Designing a minibinder for a bacterial peptidase M15A domain

A phenylalanine projects from a helix at the centre of this site on a bacterial peptidase M15A C-terminal domain-containing protein. All structures and binding effects here are computed predictions, not measurements.

Target: MGNLSAHFSREEFACPCGCGLCEPKKELVDLLEEMRKTLGAPVRINSGLRCEAHNQAVGGKDSSAHLCGEAADVSAEGGEKLFSAARAGFLAGAKRIGIGKNFVHVDVSGALPSPRLWTY

Starting binder: SEKQEELIERLYDRGNKLGKMLNKIEKAEEITEELDEEIDELIEEAEELVEEASEQEEMSEELRFELMLAMVIIKIVKQAREEKKEEQAKKQ

Co-folded model of the target and the binder:
């Protein structure tokens, strides 16, 4: 159904600058498939891969997991969805989870401090 | 342990209720006295559970996460209520 997995395609992870980065790590895609299964609903990717220029433009950290295809910001509109998406990320194996106003960041970074749960 | 599994289930239940309350606050035109009391009750119950869970000396990774998530959601609900009340005050 998708070109990366049953429910996900490269286009959903593409860096918005048009640089061509669109290939997330398999571990991230596997995590998102598990989250989708737990949530019982489509998972929308607000942000996937970021090149260095785009990452700086949106205020991302130099060490951001988005730079290497290890992170995704998933849409979570409303408090109920924030809670359920964060929990689904943890159950799927994410060790690093960030809670924004209308999204949840999940990543599978091996190099960054873990476990970690934060707010923006 | 069986105690920690019970706490995890209770924290999950409270987190769901807090998430639904956050939706309710966001949609509310104003924080009425009834709604304010409902929010207080949910927060108090959740904070008592957080305190009980924090007394565990050797928390599993799962219990630690559920506890931290509950604390984050409580904070978010408190902030949403205060922001709505500030909006109300400006209209008077």
């Amino acid at each position: 159904m998708g070109n990366l997995s049953a429910h996900f395609s490269r286009e959903e992870f593409a860096c918005p600058c048009g640089c061509g980065l669109c290939e997330p790590k398999k571990e991230l895609v596997d995590l998102l498939e598990e989250m989708r299964k737990t949530l019982g609903a489509p998972v929308r990717i607000n942000s996937g891969l970021r090149c260095e220029a785009h990452n700086q433009a949106v205020g991302g950290k130099d060490s951001s997991a988005h730079l290497c295809g290890e992170a995704a910001d998933v849409s979570a509109e409303g408090g109920e969805k924030l809670f359920s998406a964060a929990r689904a990320g943890f159950l799927a194996g994410a060790k690093r989870i960030g809670i924004g106003k209308n999204f949840v960041h999940v990543d599978v970074s091996g190099a960054l401090p873990s476990p970690r749960l934060w707010t923006y | 342990s069986e105690k920690q599994e019970e706490l995890i289930e209770r924290l999950y239940d409270r987190g769901n209720k807090l998430g639904k309350m956050l939706n309710k606050i966001e949609k509310a035109e104003e924080i009425t006295e009834e709604l304010d009391e409902e929010i207080d009750e949910l927060i108090e119950e959740a904070e008592e559970l957080v305190e009980e869970a924090s007394e565990q000396e050797e928390m599993s990774e799962e219990l630690r996460f559920e506890l931290m998530l509950a604390m984050v959601i409580i904070k978010i609900v408190k902030q949403a209520r205060e922001e709505k009340k500030e909006e109300q005050a400006k209209k008077q």

That residue is target Phe83. Its helix runs from Gly79 through Phe90, beside strands carrying Ile97, Ile99, Leu117 and Thr119. The 92-residue binder meets this surface with helices 1 and 3. Below, residues belong to the binder unless marked as the target's. Each variant is made from and compared with the baseline, the best design so far.

In helix 1, Lys20 touches target Glu80. In helix 3, Val72 touches target Thr119, while Glu83 has no steady contact. Should we expect K20R, V72I and E83S to change binding? Prediction: yes, much for the worse. Ile72 adds target Ile99 and Leu117, but Arg20 only grazes target Glu80, and Asn23 loses a hydrogen bond to it. No single mutation can be blamed.

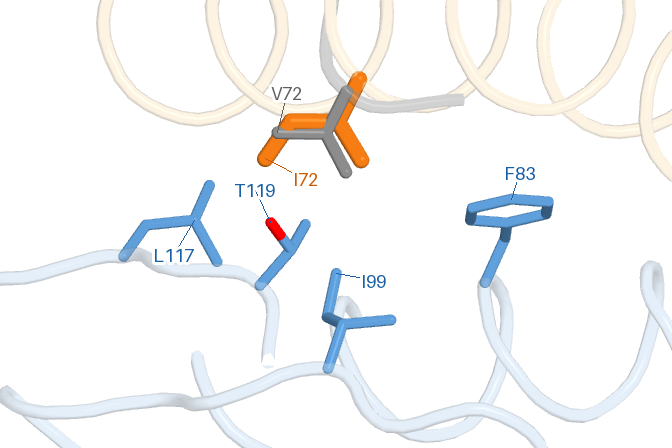
V72I beside target Phe83, Ile99, Leu117 and Thr119, with the old side chain gray, the new one orange and target residues blue. Only one of the repeated predictions is pictured each time, with dashes for its possible hydrogen bonds; only those that persist from model to model count as bonds in the text.

Gly19 in helix 1 shares a backbone hydrogen bond with target Glu80, Lys20 touches that glutamate, and Ile73 in helix 3 meets target Phe83. Are G19T, K20N and I73Q likely to harm binding? Prediction: yes, it weakens. Thr19 contacts target Glu80 and Phe83 without the bond, Asn20 disengages, and Gln73 still meets Phe83. Threonine may crowd the helices, since Asn23 also loses its bond to target Gly79.

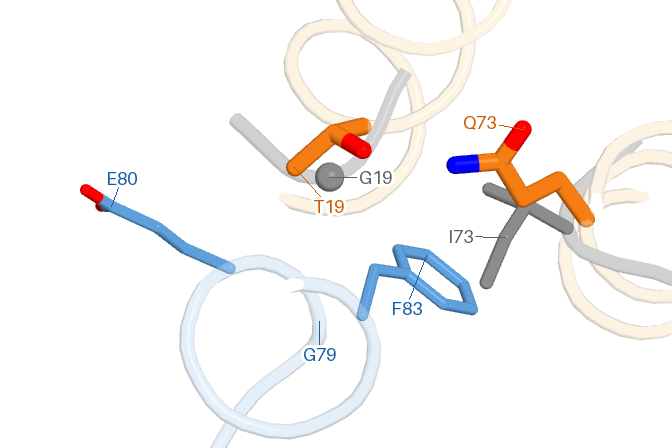
G19T and I73Q with target Gly79, Glu80 and Phe83.

Asn23 in helix 1 hydrogen-bonds to the backbone of target Gly79 and Glu80, and to Glu80's side chain. Is N23H predicted to bind more strongly or weakly? Prediction: far more weakly. His23 merely brushes target Glu80. Its ring probably fits poorly where a short side chain caps the target helix.

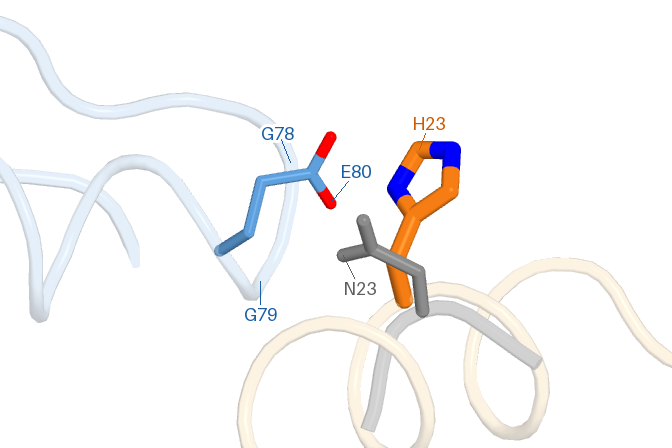
N23H with target Gly78, Gly79 and Glu80.

The binder's Glu83 has no steady partner. Should we expect E83R to change binding? Prediction: no, it stays about the same. Arginine finds no partner either, which likely explains why reversing the charge matters little.

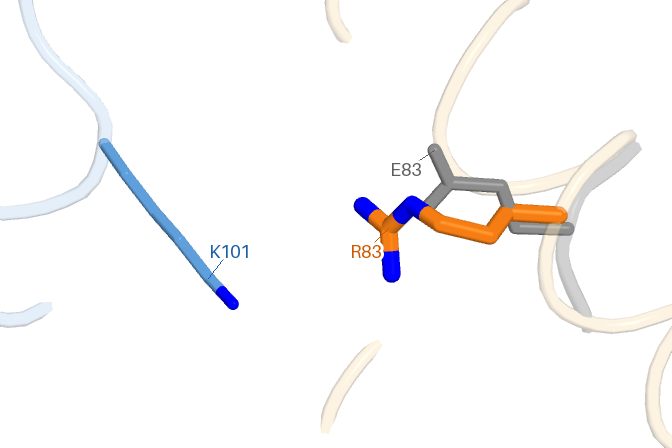
E83R with target Lys101.

Glu26 in helix 1 grazes target Gly78, Leu69 in helix 3 rests against target Phe83 and Arg87, and Glu83 is free. Are E26Q, L69F and E83Y likely to be harmful? Prediction: yes, severely. No reliable bound arrangement emerges. A ring at 69 may crowd the interface, but that is a guess.

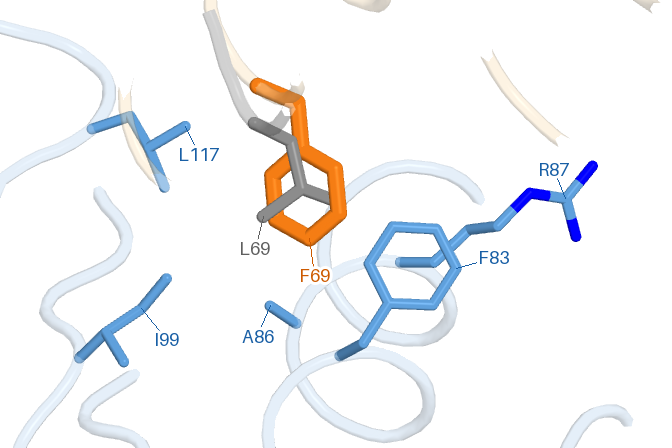
L69F with target Phe83, Ala86, Arg87, Ile99 and Leu117.

Leu22 in helix 1 touches target Gly79, Phe65 in helix 3 spans target Arg87, Phe90, Ile97 and Leu117, and Leu69 meets target Phe83 and Arg87. Do L22F, F65K and L69I give a stronger or weaker predicted binder? Prediction: much weaker. The binder cannot be placed with confidence. Lysine in a greasy pocket beside arginine is one plausible cause.

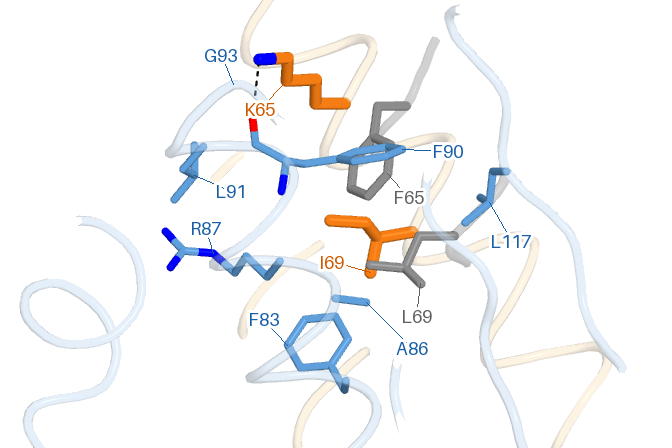
L69I and F65K with target Phe83, Arg87, Phe90 and Leu117.

Tyr12 in helix 1 lies against target Phe83 and Arg87, while Glu61 and Glu62 in helix 3 touch target Phe90. Should we expect Y12R, E61F and E62D to change binding? Prediction: yes, greatly for the worse. Arg12 sits near target Arg87, suggesting repulsion, and both other replacements scarcely reach target Phe90.

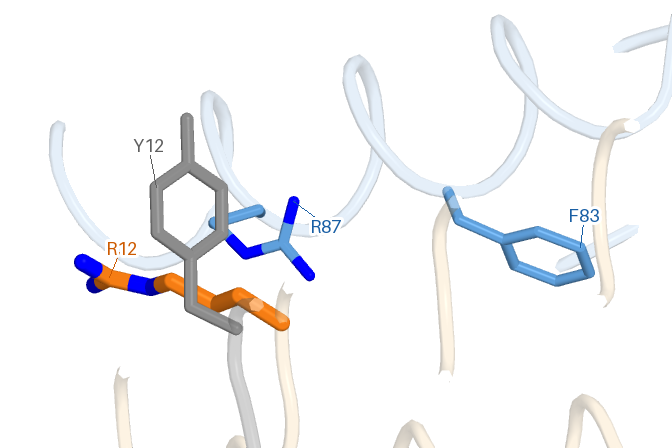
Y12R with target Phe83 and Arg87.

Gly19 and Lys20 meet target Glu80, and Glu26 skims target Gly78. Are G19L, K20T and E26D likely to harm binding? Prediction: yes, severely. The complex is too uncertain to read contacts from, though leucine may be too large for glycine's place.

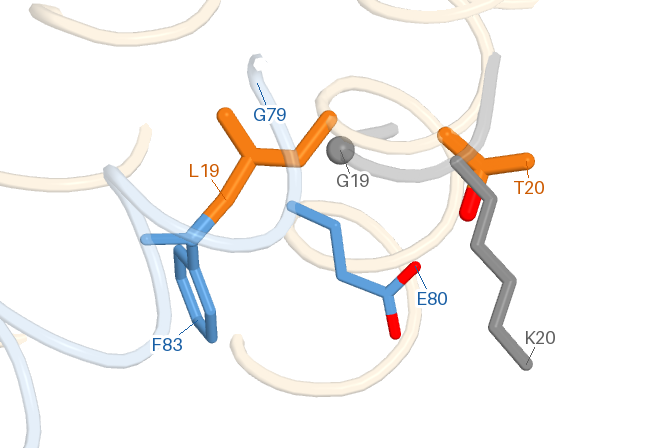
G19L and K20T with target Gly79, Glu80 and Phe83.

Gly15 in helix 1 just reaches target Phe83. Is G15F a stronger or weaker predicted binder? Prediction: neither, about on par. Phe15 meets target Arg87, but Tyr12 and Asn16 leave target Phe83 and Gly19 loses its bond, so gains and losses may cancel.

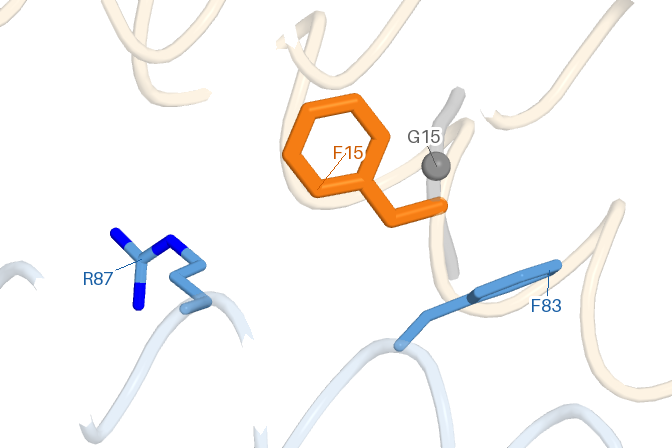
G15F with target Phe83 and Arg87.

Phe65 nestles among target Arg87, Phe90, Ile97 and Leu117. Should we expect F65L to change binding? Prediction: yes, much for the worse. Leucine keeps only target Phe90. Being hydrophobic is evidently not enough, and the pocket seems to need the ring's reach.

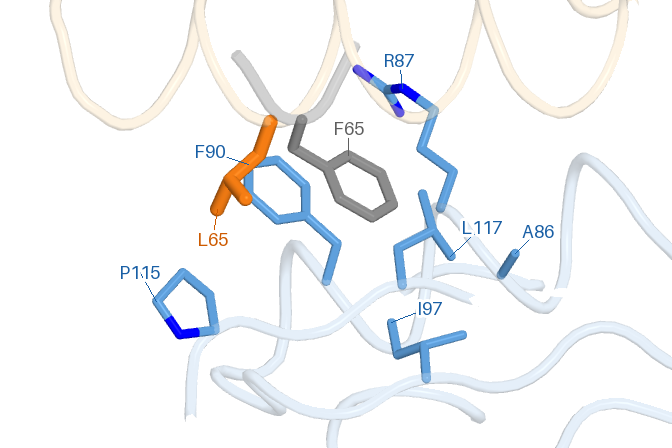
F65L with target Arg87, Phe90, Ile97 and Leu117.

Ile76 in helix 3 brushes target Ile99. Is I76F likely to harm binding? Prediction: no, it is about neutral. The ring contacts target Leu82, Ile99 and Thr119, and Lys75 gains a hydrogen bond to Thr119. The contacts do not explain the lack of benefit.

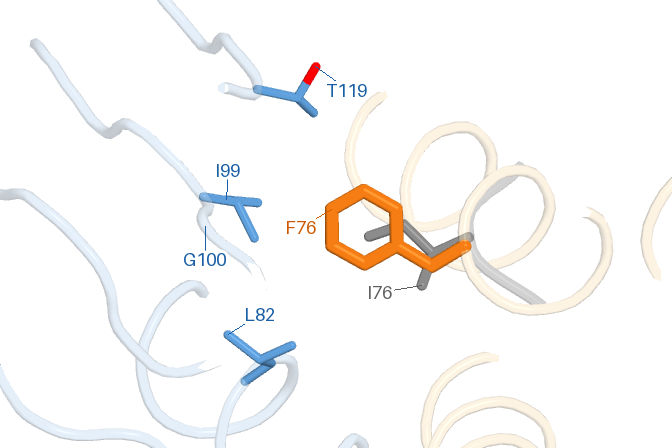
I76F with target Leu82, Ile99 and Thr119.

Lys20 lies along target Glu80. Is K20F a stronger or weaker predicted binder? Prediction: neither, roughly level. Phenylalanine keeps the contact, suggesting that positive charge is dispensable here.

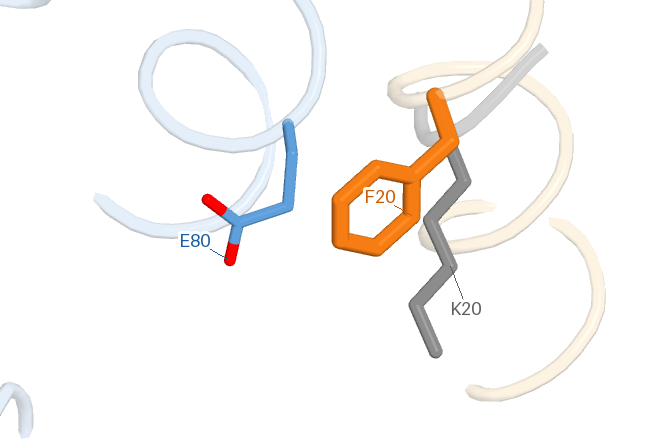
K20F with target Glu80.

Arg14 in helix 1 has no steady contact, Gly19 bonds to target Glu80, and Val72 touches target Thr119. Should we expect R14I, G19A and V72I to change binding? Prediction: no, it holds about steady. Ile14 stays unengaged, Ala19 trades the bond for packing against target Glu80 and Phe83, and Ile72 adds target Ile99 and Leu117. V72I alone therefore seems unlikely to explain the first variant's decline.

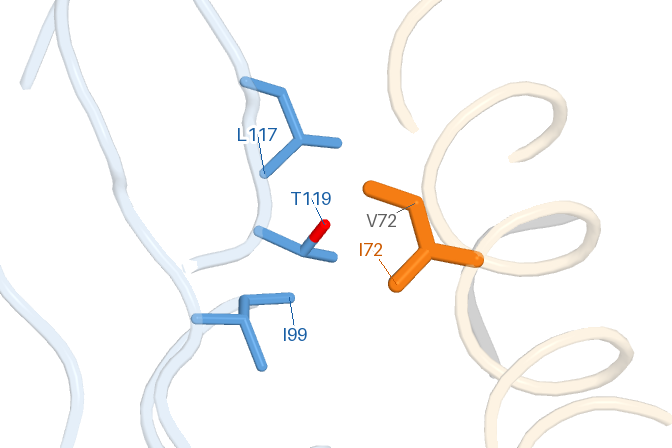
V72I with target Ile99, Leu117 and Thr119.

Leu22 touches target Gly79, Glu26 grazes target Gly78, and Glu62 meets target Phe90. Are L22P, E26Q and E62K likely to harm binding? Prediction: yes, greatly. Pro22 and Lys62 keep their partners, but Gln26 disengages, and Tyr12 and Asn16 leave target Phe83. Proline may distort helix 1.

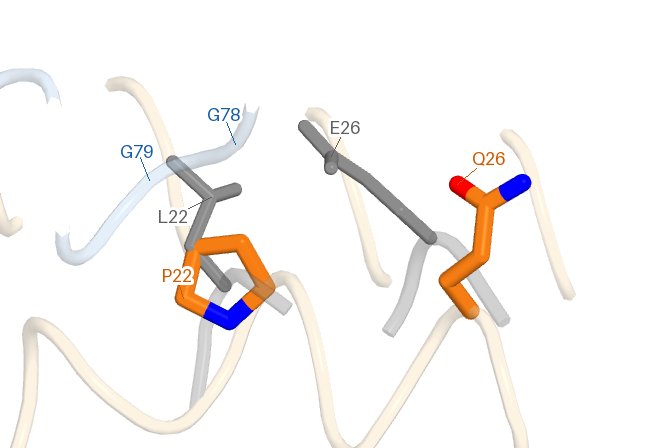
L22P and E26Q with target Gly78 and Gly79.

Asn23 bonds to target Gly79 and Glu80 at the start of their helix. Is N23D a stronger or weaker predicted binder? Prediction: stronger, and it becomes the baseline. Asp23 keeps both backbone bonds and adds contact with target Gly78. A negative charge suits the free NH groups at a helix's start, which probably outweighs repulsion from target Glu80.

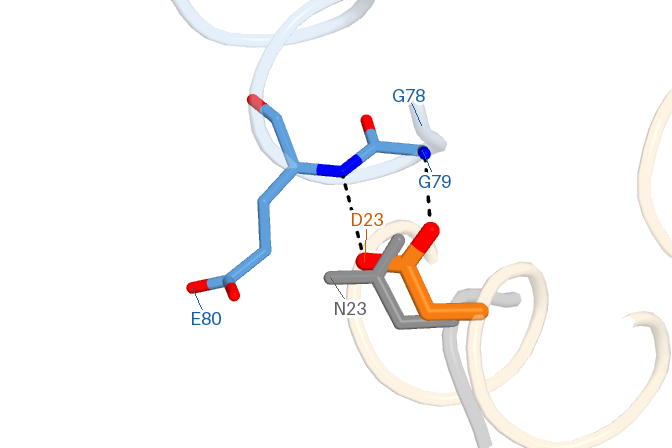
N23D with target Gly78, Gly79 and Glu80.

Glu61 and Glu62 touch target Phe90, and Leu69 meets target Phe83 and Arg87. Should we expect E61P, E62S and L69Y to change binding? Prediction: yes, much for the worse. Tyr69 reaches target Phe83, Ala86, Ile99 and Leu117, but Pro61 and Ser62 hardly touch target Phe90, and Phe65 loses target Ile97. Tyrosine's bulk or proline's rigidity may shift helix 3.

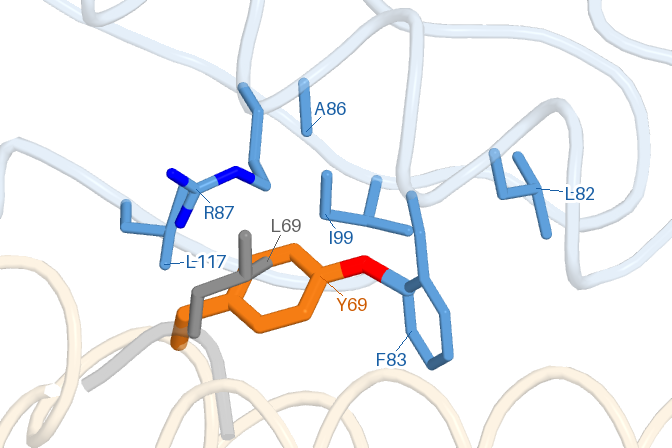
L69Y with target Phe83, Ala86, Ile99 and Leu117.

In this baseline, Leu22 touches target Gly79, Val72 meets target Leu117, and Ile73 only grazes target Phe83. Are L22K, V72I and I73F likely to harm binding? Prediction: no, it improves, and all three carry forward. Lys22 keeps target Gly79, Ile72 covers target Ile99, Leu117 and Thr119, and Phe73 contacts target Gly79, Leu82 and Phe83. Fuller hydrophobic packing is a likely reason, though the credit cannot be divided.

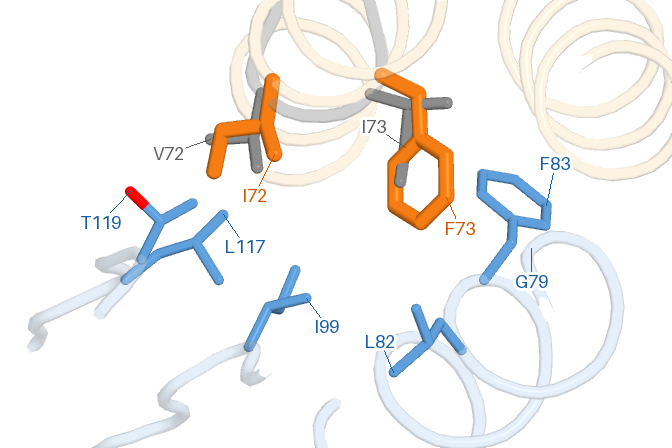
V72I and I73F with target Gly79, Leu82, Phe83, Ile99, Leu117 and Thr119.

Lys17 in helix 1 has no steady target contact. Is K17R a stronger or weaker predicted binder? Prediction: neither, about on par. Arginine keeps the charge and likewise stays out of the interface.

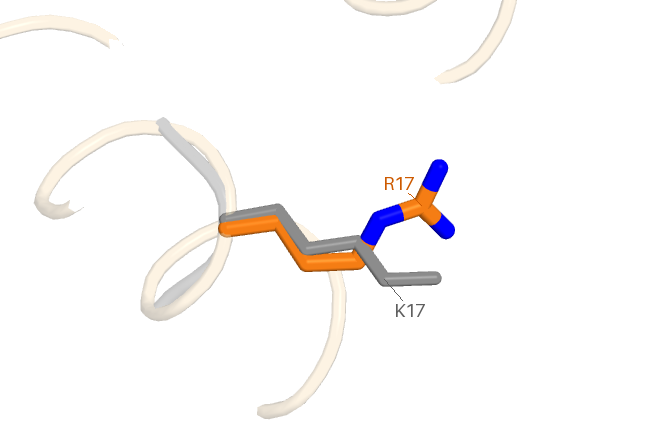
K17R, with no target residue close enough to draw.

Gly19 shares a backbone bond with target Glu80. Should we expect G19A to change binding? Prediction: no, it is left largely intact. Alanine gives up the bond and rests against target Gly79 and Phe83, so a methyl group apparently fits.

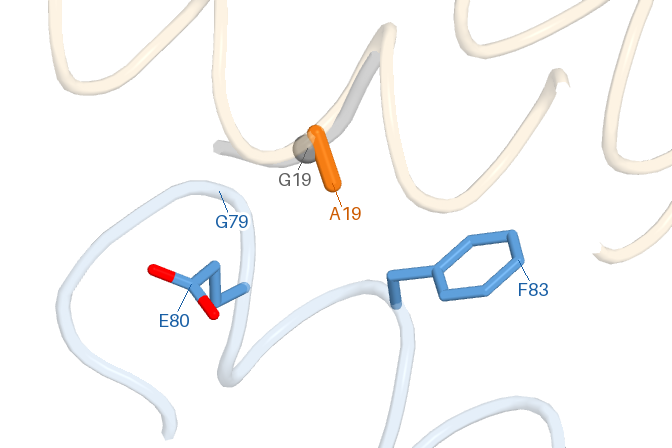
G19A with target Gly79, Glu80 and Phe83.

The best design carries L22K, N23D, V72I and I73F. It has a confidently modelled interface and is predicted to bind better than the start.

Final binder: SEKQEELIERLYDRGNKLGKMKDKIEKAEEITEELDEEIDELIEEAEELVEEASEQEEMSEELRFELMLAMIFIKIVKQAREEKKEEQAKKQ

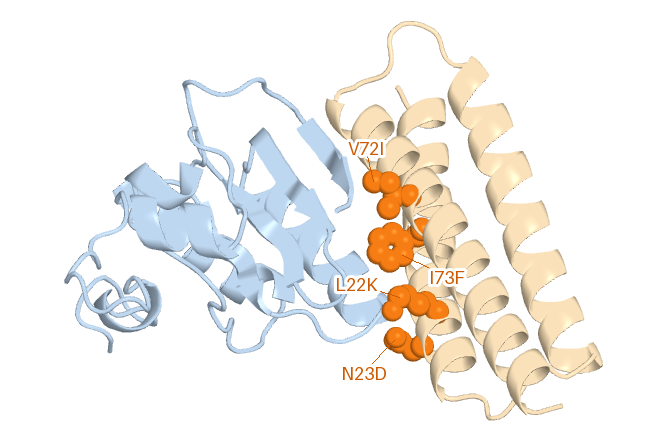
The final complex, with the target pale blue, the binder pale orange and side chains changed from the start as orange spheres.

The predictions favor two anchors: a short hydrogen-bond acceptor at 23, preferably aspartate, capping target Gly79 and Glu80, and phenylalanine at 65, filling the pocket beside target Phe90. Between them, Leu69, Ile72 and Phe73 cover target Phe83 and the neighbouring strands, with the last two favored as part of a combined change. Tyr12 against target Phe83 and Arg87, and Glu66's salt bridge to Arg87, persist in the best design. Position 19 suits glycine or alanine, while 15, 17, 20, 76 and 83 each tolerate a substitution without gain.

The predictions most clearly disfavor histidine at 23 and leucine at 65. Combined mutations also warn, less certainly, against larger residues at 19, aromatic rings at 69, prolines in the binding helices and positive charge beside target Arg87.